# Side-chain recognition between a nanobody and an AbiEi antitoxin domain protein

The target is an AbiEi antitoxin C-terminal domain-containing protein from the Microgenomates group, and the binder is a nanobody. All structures and binding outcomes here are computed predictions, not measurements.

Target sequence: MESYNLSLLTKRLFESEFNLISSKTLREILGVKNERTYYRIVNDFISNEILVRIEKDKYYITNRAIDTFEIANFLYQPSYISLETALNYWGILSQFPFEITSVTVKKSIIKNYNEKKYSYGHVASKYFGMFTKKNNILIALPEKALFDQLYFASKGIKLIDFDEYDLSHINRKTFFEICHRLNANKEIINLSKKYIK

Starting nanobody, numbered sequentially rather than by an antibody scheme: EVQLVESGGGLVQAGGSLRLSCAASGFTVSKNFMTWYRQAPGKEREWVAAINRQGNTFYADSVKGRFTISRDNSKNTVYLQMNSLKPEDTAVYYCNVNLEYRGSTIYEYWGQGTQVTVSS

Predicted structure:
């Protein structure tokens, strides 16, 4: 039966660079080989409110401020913030979305954590990308967030009221360069030409 | 200056193995979301695998169980171990990283690619 110093392990955890942590990374930080001892430590961290379990094998470290965008990037990967959430972030859409919206190459899914909805919309591999890293958050550029929105509108999944959009943050040349580089289908192009001037 | 250089491609028979390397400079591999893509002639570019900052790995369904993405932080290099290769895996393989957008600089970086050809 392996003994451990919870205070020392807590210190290692708090000194790490991560706000959100997987079981794999947690095992590496703790340096514990015994499986029963590992689960005891995790249970002690949770019962002492040092860690909070977000879902199986995913935790956040409670001594840190945490951003819902960071949670979104972590819960379901590969993904990046896009759609209404990104459009709001860039000032294109003034309404705050009720959920944190992302796109992924994996199947579409909705995750719930701490009374917040995190949605992940499937995009074809050729349309996945053109996001940037901003403060360790992966988020679509303004033009790509709009492209992703138009993609879902072209599939009839979303409705767009362009009167609600401030397109002054959109570079028209950049937007259509994205369309050509991604080989966007006719429906996306037609919608885009109607509204992006 | 940011650079990605892929290597390790070649001709291999079906059922064989190859290991691709992506040597990175100008940024730290372990601090970034690193991705492999591939593109076969006449096909669209396809996402293959990714490794996040924590070392967690993700795979397209078509390669899951056969391919393994990994990294060596001391060499600032990402790897793609490809086992049980099929003719359908024939493509140019590209390494990718997306860094911080700074308005006037490119934020999306790609290597030149390395050819993998799987014969039957």
């Amino acid at each position: 039966m392996e003994s451990y110093n919870l205070s020392l392990l807590t210190k290692r955890l708090f000194e790490s660079e991560f706000n959100l942590i997987s079981s794999k990374t947690l095992r590496e930080i703790l340096g514990v080989k015994n499986e029963r001892t590992y689960y005891r430590i995790v249970n002690d961290f949770i019962s002492n409110e040092i860690l909070v379990r977000i879902e199986k094998d995913k935790y956040y470290i409670t001594n840190r401020a945490i951003d819902t965008f960071e949670i979104a990037n972590f819960l379901y990967q590969p993904s990046y913030i896009s759609l209404e959430t990104a459009l709001n972030y860039w000032g294109i859409l003034s309404q705050f979305p009720f959920e944190i919206t992302s796109v992924t190459v994996k199947k579409s899914i909705i995750k719930n954590y701490n009374e917040k909805k995190y949605s992940y919309g499937h995009v074809a591999s050729k349309y996945f990308g053109m996001f940037t890293k901003k403060n360790n958050i992966l988020i679509a550029l303004p033009e790509k967030a709009l492209f992703d929105q138009l993609y879902f509108a072209s599939k009839g999944i979303k409705l767009i009221d362009f009167d609600e959009y401030d397109l002054s943050h959109i570079n028209r040349k950049t937007f259509f360069e994205i369309c050509h580089r991604l080989n966007a289908n006719k429906e996306i192009i037609n919608l885009s030409k109607k509204y992006i001037k | 200056e940011v650079q990605l250089v892929e290597s390790g491609g070649g001709l291999v028979q079906a059922g064989g193995s190859l290991r691709l390397s992506c040597a990175a400079s100008g940024f730290t591999v372990s601090k970034n979301f690193m991705t492999w893509y591939r593109q076969a002639p006449g096909k669209e570019r396809e996402w293959v695998a990714a490794i996040n900052r924590q070392g967690n790995t993700f795979y397209a369904d078509s390669v899951k169980g056969r391919f393994t993405i990994s990294r060596d932080n001391s060499k600032n290099t990402v790897y793609l171990q490809m086992n049980s290769l099929k003719p359908e895996d024939t493509a140019v393989y590209y390494c990718n990283v997306n860094l911080e957008y700074r308005g006037s600089t490119i934020y999306e970086y790609w290597g030149q690619g390395t050819q993998v050809t799987v014969s039957s």

The nanobody engages the target with all three CDR loops and part of its framework. CDR3 lies along the target's 130–132 stretch: binder N98, L99 and Y101 hydrogen-bond to target F131 or T132, and binder E108 forms a salt bridge with target R181. In CDR1, K31 and N32 hydrogen-bond to target K133, while F33 rests against target P78 and L138.

CDR2 covers target F18, S22, T25, Q77 and P78. From the framework, W47 leans on target P78 and V105, Y37 hydrogen-bonds to the backbone of target F128, and E44 pairs with target K126.

## Step 1: K31M and F33K

With K31M and F33K in CDR1, computed binding goes down sharply, and no reliable pose emerges. K31 held target K133 through its backbone, which methionine could also do. The likelier cost is at 33, where a charged lysine replaces a ring suited to the nonpolar target P78 and L138.

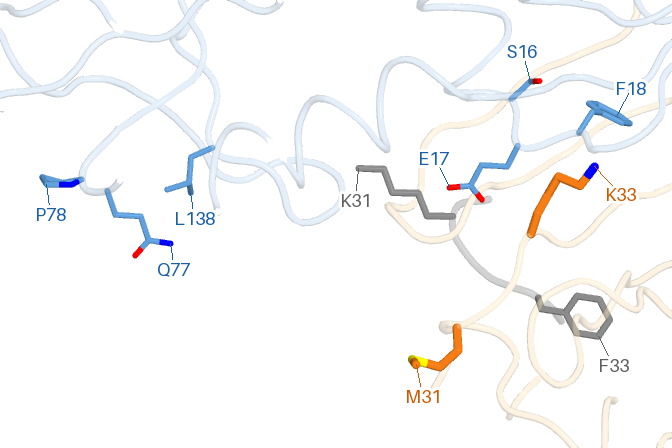
F33K and K31M near target F18, Q77, P78 and L138, with old side chains gray, new ones orange and target residues blue. Throughout, dashed lines are the polar contacts of just the one model drawn; the text follows the consensus of the predictions, so the two can differ.

## Step 2: F58D, N98H and Y101K

The swaps F58D, N98H and Y101K are predicted to be severely damaging. Binder F58 lay against target Q77 and P78, N98 bonded to the backbone of target F131, and Y101 covered target T132 and L141. Trading two aromatic rings for charges plausibly strips away packing, though the variant cannot be placed well enough to tell.

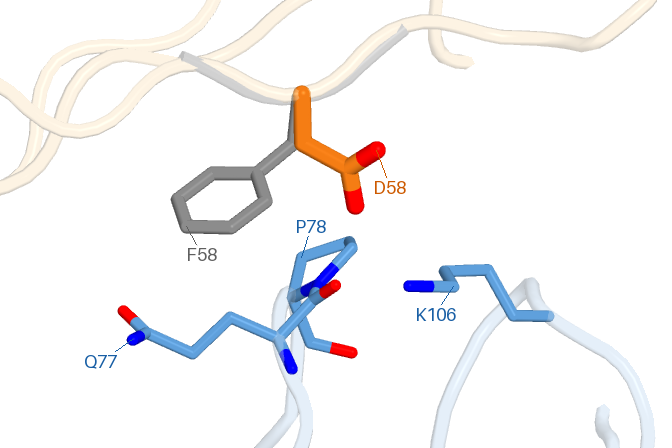
F58D beside target Q77, P78 and K106.

## Step 3: E100S and E108K

Carrying E100S and E108K in CDR3, the nanobody is expected to be a much weaker binder. E100 only grazed target T132 and K133, whereas E108 paired with target R181. Lysine would turn that attraction into repulsion, one possible reason why the pose becomes uncertain.

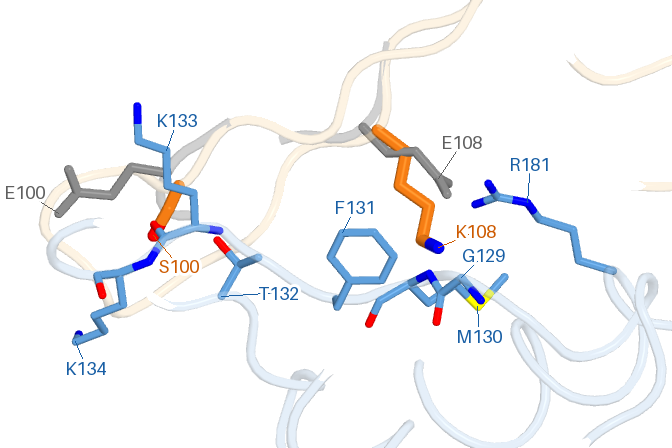
E108K and E100S near target M130, T132, K133 and R181.

## Step 4: N32G, R53K and Y101L

N32G, R53K and Y101L together are predicted to be strongly deleterious. Glycine has no side chain to replace N32's hydrogen bond to target K133. Lysine lacks the flat group of R53, which lay by target F18 and N136, and leucine offers target T132 and L141 less surface than tyrosine. Without a dependable pose, these costs cannot be separated.

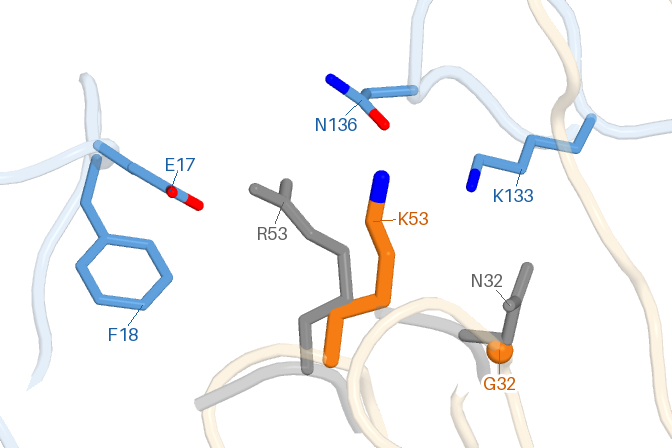
R53K and N32G near target F18, K133 and N136.

## Step 5: R53F, E100G and E108Q

With R53F, E100G and E108Q, computed binding goes up, and this becomes the best design so far. The nanobody shifts on the target. Binder position 53 leaves target F18 and now lies against target K133, N136 and L138, where a neutral ring may suit the leucine and the lysine's hydrocarbon stem better than another positive charge. G100 touches the target only lightly, and Q108 exchanges the salt bridge to target R181 for contact with target M130.

Binder F33 gains target F131, and N98 adds contact with target G129 and a hydrogen bond to the target M130 backbone. The hydrogen bonds of binder N32 and Y37 are lost. No single swap can claim the net gain.

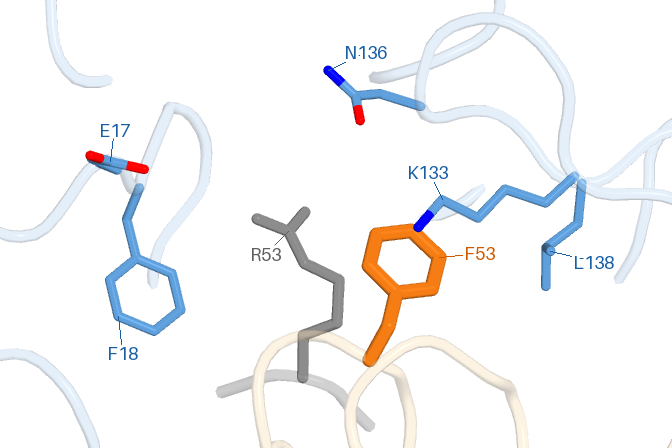
R53F among target F18, K133, N136 and L138.

## Step 6: F33V, Q54F and N98Y

A variant with F33V, Q54F and N98Y is predicted to bind far more weakly, with no convincing pose. Valine is probably too short to span target P78, F131 and L138 as F33 did. Tyrosine may crowd the place where N98 met the target backbone at M130. The effect of a ring replacing Q54, next to target F18, is unresolved.

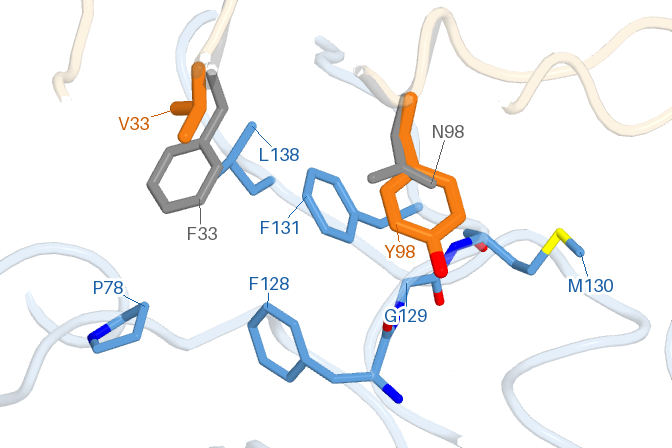
N98Y and F33V near target P78, M130, F131 and L138.

## Step 7: F58L and T105P

F58L and T105P are predicted to be advantageous, and both join the best design so far. L58 touches target Q77 and P78, where the ring in the shifted pose reached only Q77. Position 105 has no persistent target contact before or after, so proline may act by shaping CDR3.

Binder Y37 regains its bond to the target F128 backbone, E44 forms a salt bridge with target K126, and the backbone of G100 bonds to target T132. Binder Y101 loses its packing against target L141 and P142, and I106 loses a backbone bond to target R181.

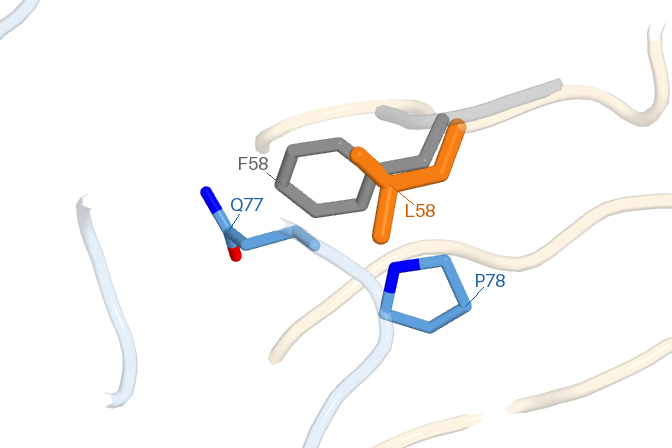
F58L beside target Q77 and P78.

## Step 8: G100S and R102K

After G100S and R102K in CDR3, computed binding goes down. S100 merely brushes target T132 and L141, without glycine's backbone hydrogen bond. R102 lay against target W90 and P142 and bonded to the backbone of target H169, whereas K102 makes no lasting contact. Since lysine keeps the charge, arginine's flat, hydrogen-bonding end seems to be what holds it there.

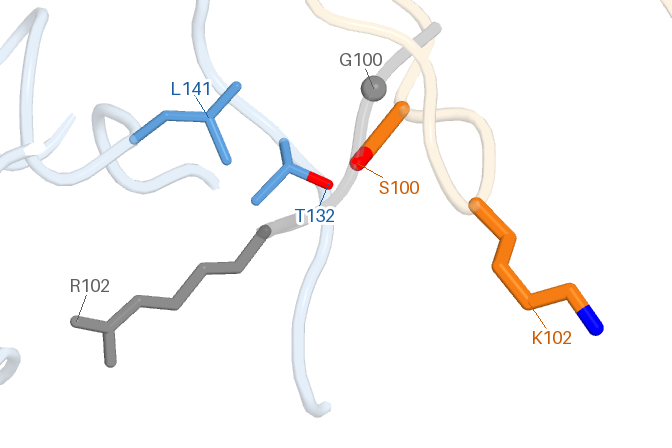
R102K and G100S, shown with target T132 and L141.

## Step 9: L58I and N98H

The pair L58I and N98H is predicted to be highly damaging, leaving the pose undefined. Isoleucine branches closer to the backbone than leucine and may fit differently over target Q77 and P78. Histidine can form hydrogen bonds, but its ring may not reproduce N98's approach to target G129, M130 and F131.

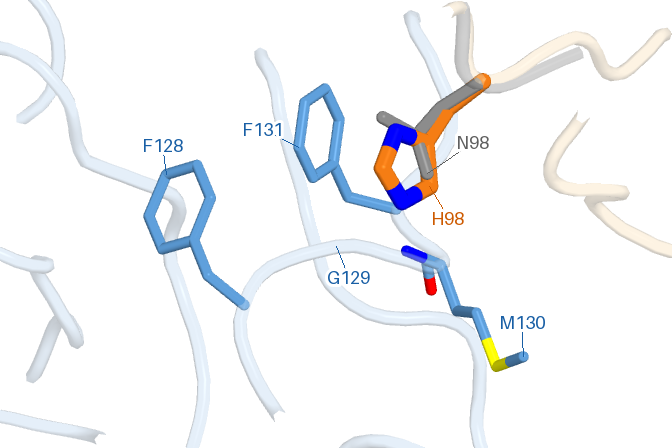
N98H beside target F128, G129, M130 and F131.

## Step 10: R102E and Y107E

Introducing R102E and Y107E is expected to give a far weaker binder, and no trustworthy pose is found. Glutamate can neither donate R102's hydrogen bond to the target H169 backbone nor match its reach toward target W90 and P142. Y107 had no regular target contact, so the contacts do not explain its part.

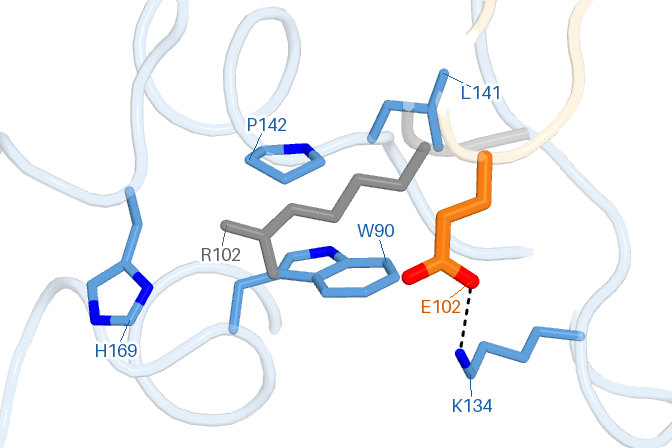
R102E near target W90, P142 and H169.

## Step 11: N98K and Y101N

Computed binding goes down steeply with N98K and Y101N, and the complex is no longer well defined. Y101 was only skimming target T132 and L141. That makes position 98 the more obvious suspect, since a long, charged lysine replaces a compact amide beside target G129 and F131.

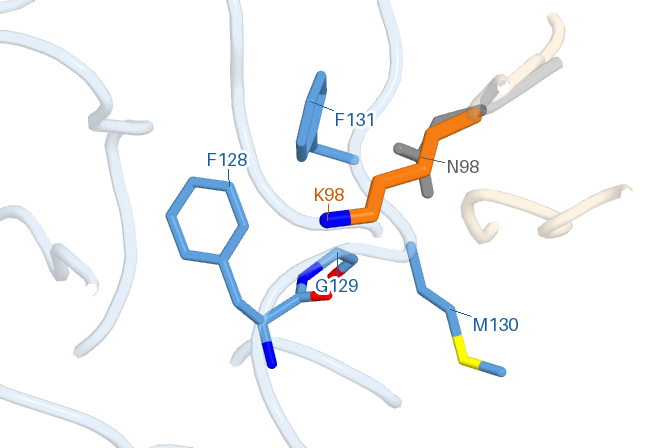
N98K beside target G129, M130 and F131.

## Step 12: L58P, N98Q and G100P

L58P, N98Q and G100P are predicted to be neutral overall and are not carried forward. P58 still meets target Q77 and P78. Q98 preserves asparagine's contacts, including the bond to the target M130 backbone, suggesting that the amide matters more than its exact reach. P100 rests on target T132 but loses the backbone hydrogen bond.

Binder F33 gains target F128 and N56 gains target Q77, perhaps offsetting R102's loss of target W90, P142 and H169.

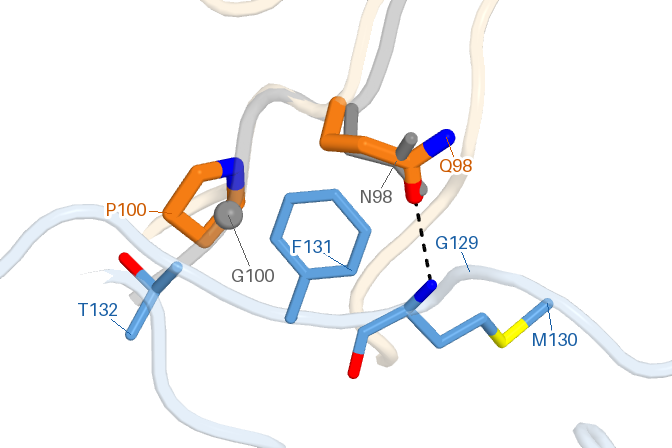
N98Q and G100P along target G129, M130, F131 and T132.

## Step 13: L58Y, Y107S and Q108R

With L58Y, Y107S and Q108R, the nanobody is predicted to bind much more weakly and has no settled pose. Tyrosine brings a hydroxyl toward target Q77 and P78, while serine removes a ring that had no stable target contact. Arginine replaces the glutamine on target M130 and might be repelled by nearby target K126 and R181.

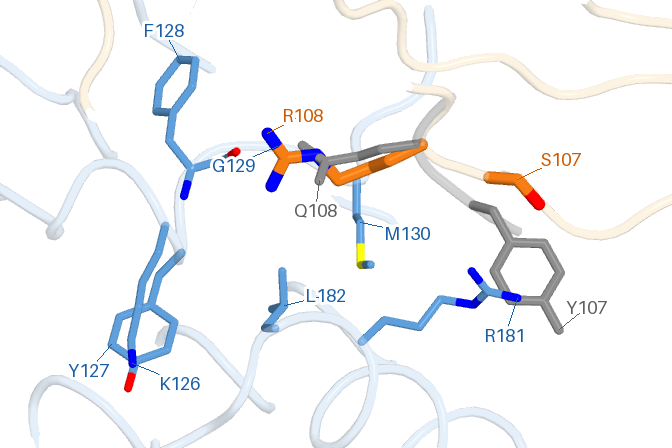
Q108R and Y107S near target K126, M130 and R181.

## Step 14: F33Y and F53V

F33Y and F53V are predicted to be deeply deleterious. Tyrosine adds a hydroxyl where F33 met the nonpolar target F131 and L138, and valine shortens the side chain that covered target K133, N136 and L138. Either could disturb this shared patch, but the pose is too uncertain to say which.

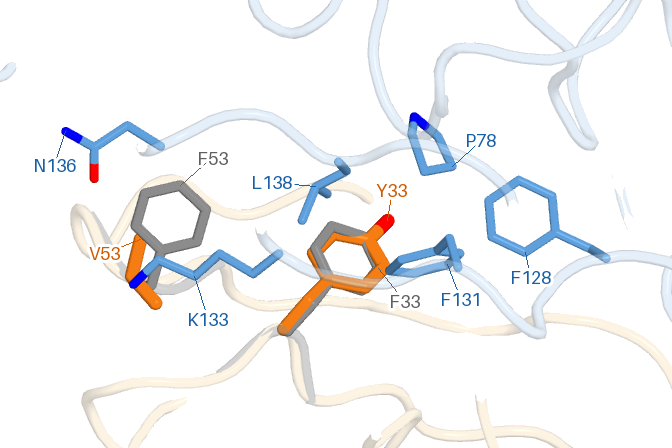
F33Y and F53V around target F131, K133, N136 and L138.

## Step 15: L58V and Q108F

L58V with Q108F is expected to make a much weaker binder. V58 keeps target Q77 and P78, F108 touches target G129 as well as M130, and N98 adds a bond to the target F131 backbone. However, binder E44 loses its salt bridge to target K126, and R102 loses its bond to target H169. These distant losses may contribute, but the contacts do not fully explain so large a drop.

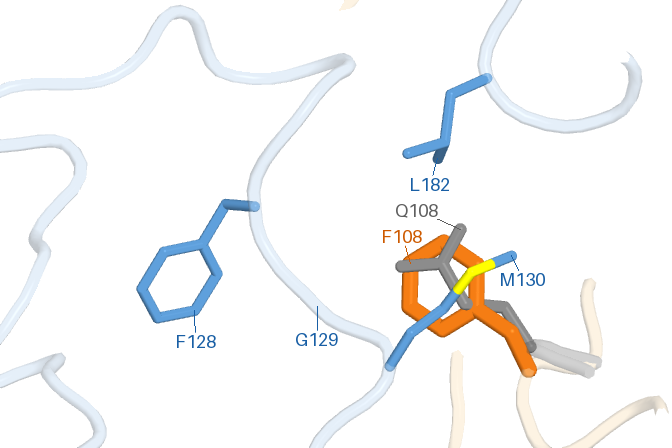
Q108F beside target F128, G129, M130 and L182.

## Step 16: N56T, R102M and Q108E

Combining N56T, R102M and Q108E is predicted to be very damaging, with no credible pose. N56 had only glancing contact with target T25, F74 and Q77. Methionine cannot supply R102's hydrogen bond to target H169. Glutamate at 108 was compatible with the starting pose, but here it replaces a neutral contact with target M130.

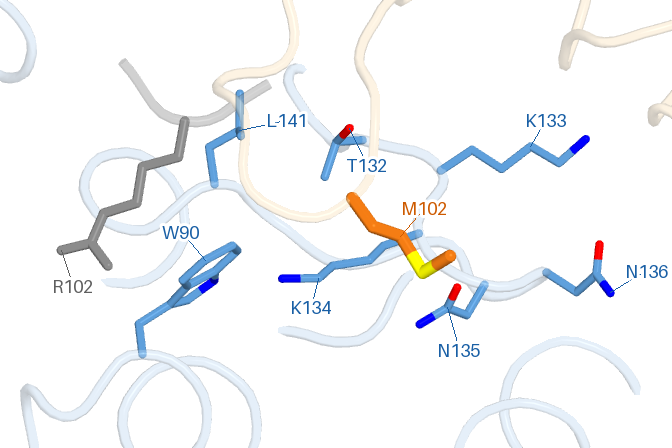
R102M near target W90, K134 and L141.

## Step 17: N98I and Y107K

N98I and Y107K send computed binding far down, and the nanobody cannot be placed reliably. Isoleucine has no polar group to offer the backbone of target M130. Lysine replaces a tyrosine without lasting contacts, but its charge could be unwelcome near target R181.

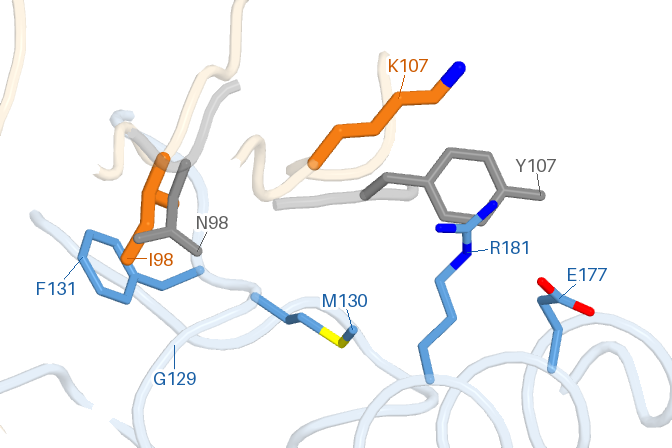
N98I and Y107K near target M130, F131, E177 and R181.

## Step 18: N56E and L58F

With N56E and L58F in CDR2, the nanobody is predicted to bind more tightly, and both swaps are kept. Where N56 only brushed the target, E56 hydrogen-bonds to target S22, a hydroxyl well suited to a carboxylate. The restored F58 covers target Q77 and P78, as leucine did.

Binder W47 gains target K106, while Y37 loses its bond to target F128 and F53 loses target N136. The new bond at 56 is a plausible source of the gain, though it is not tested alone.

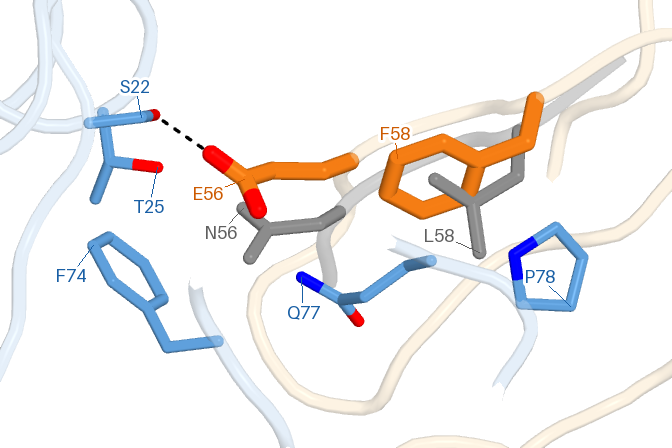
N56E and L58F near target S22, T25, Q77 and P78.

## The final design and what the target wants

The best design overall comes from step 18 and carries R53F, N56E, E100G, T105P and E108Q. It has a confidently modelled interface and is expected to be a far stronger binder than the starting nanobody.

Final sequence: EVQLVESGGGLVQAGGSLRLSCAASGFTVSKNFMTWYRQAPGKEREWVAAINFQGETFYADSVKGRFTISRDNSKNTVYLQMNSLKPEDTAVYYCNVNLGYRGSPIYQYWGQGTQVTVSS

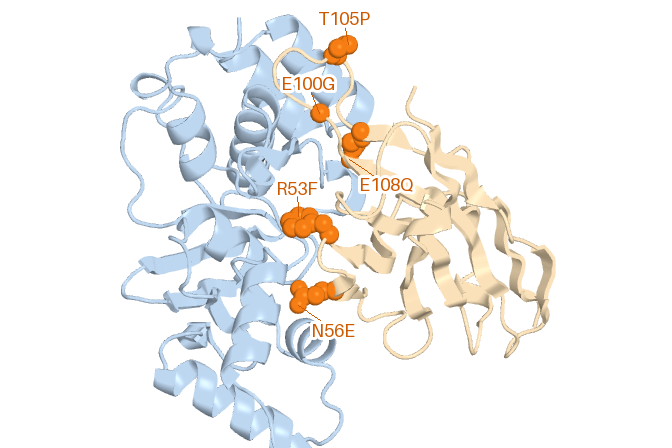
The final complex, with the target pale blue, the binder pale orange and side chains that differ from the start as orange spheres.

Because the swaps come in groups, preferences at single positions are inferences. The predictions favor phenylalanine at binder 33, against target P78, F131 and L138, and at binder 53, against target K133. Binder 58 suits a nonpolar side chain over target Q77 and P78, preferably phenylalanine or leucine, with proline tolerated in one combination. Nearby, glutamate at binder 56 reaches target S22.

In CDR3, the predictions favor an amide at 98 for the target M130 backbone, glycine at 100 beside target T132, and arginine at 102 for target W90, P142 and H169. Glutamine at 108 meets target M130 and the target F128 backbone, and proline at 105 may support the loop. In the final pose, binder Y107 lies against target M130, L141, T174 and I178. Framework W47 and E44, never varied, hold target P78 and K126 respectively.

The predictions disfavor combinations that replace F33, R102 or Y107, or that put a ring, a charge or a hydrocarbon at binder 98. They also disfavor those with a positive charge at binder 108 or an early-branching valine or isoleucine at binder 58.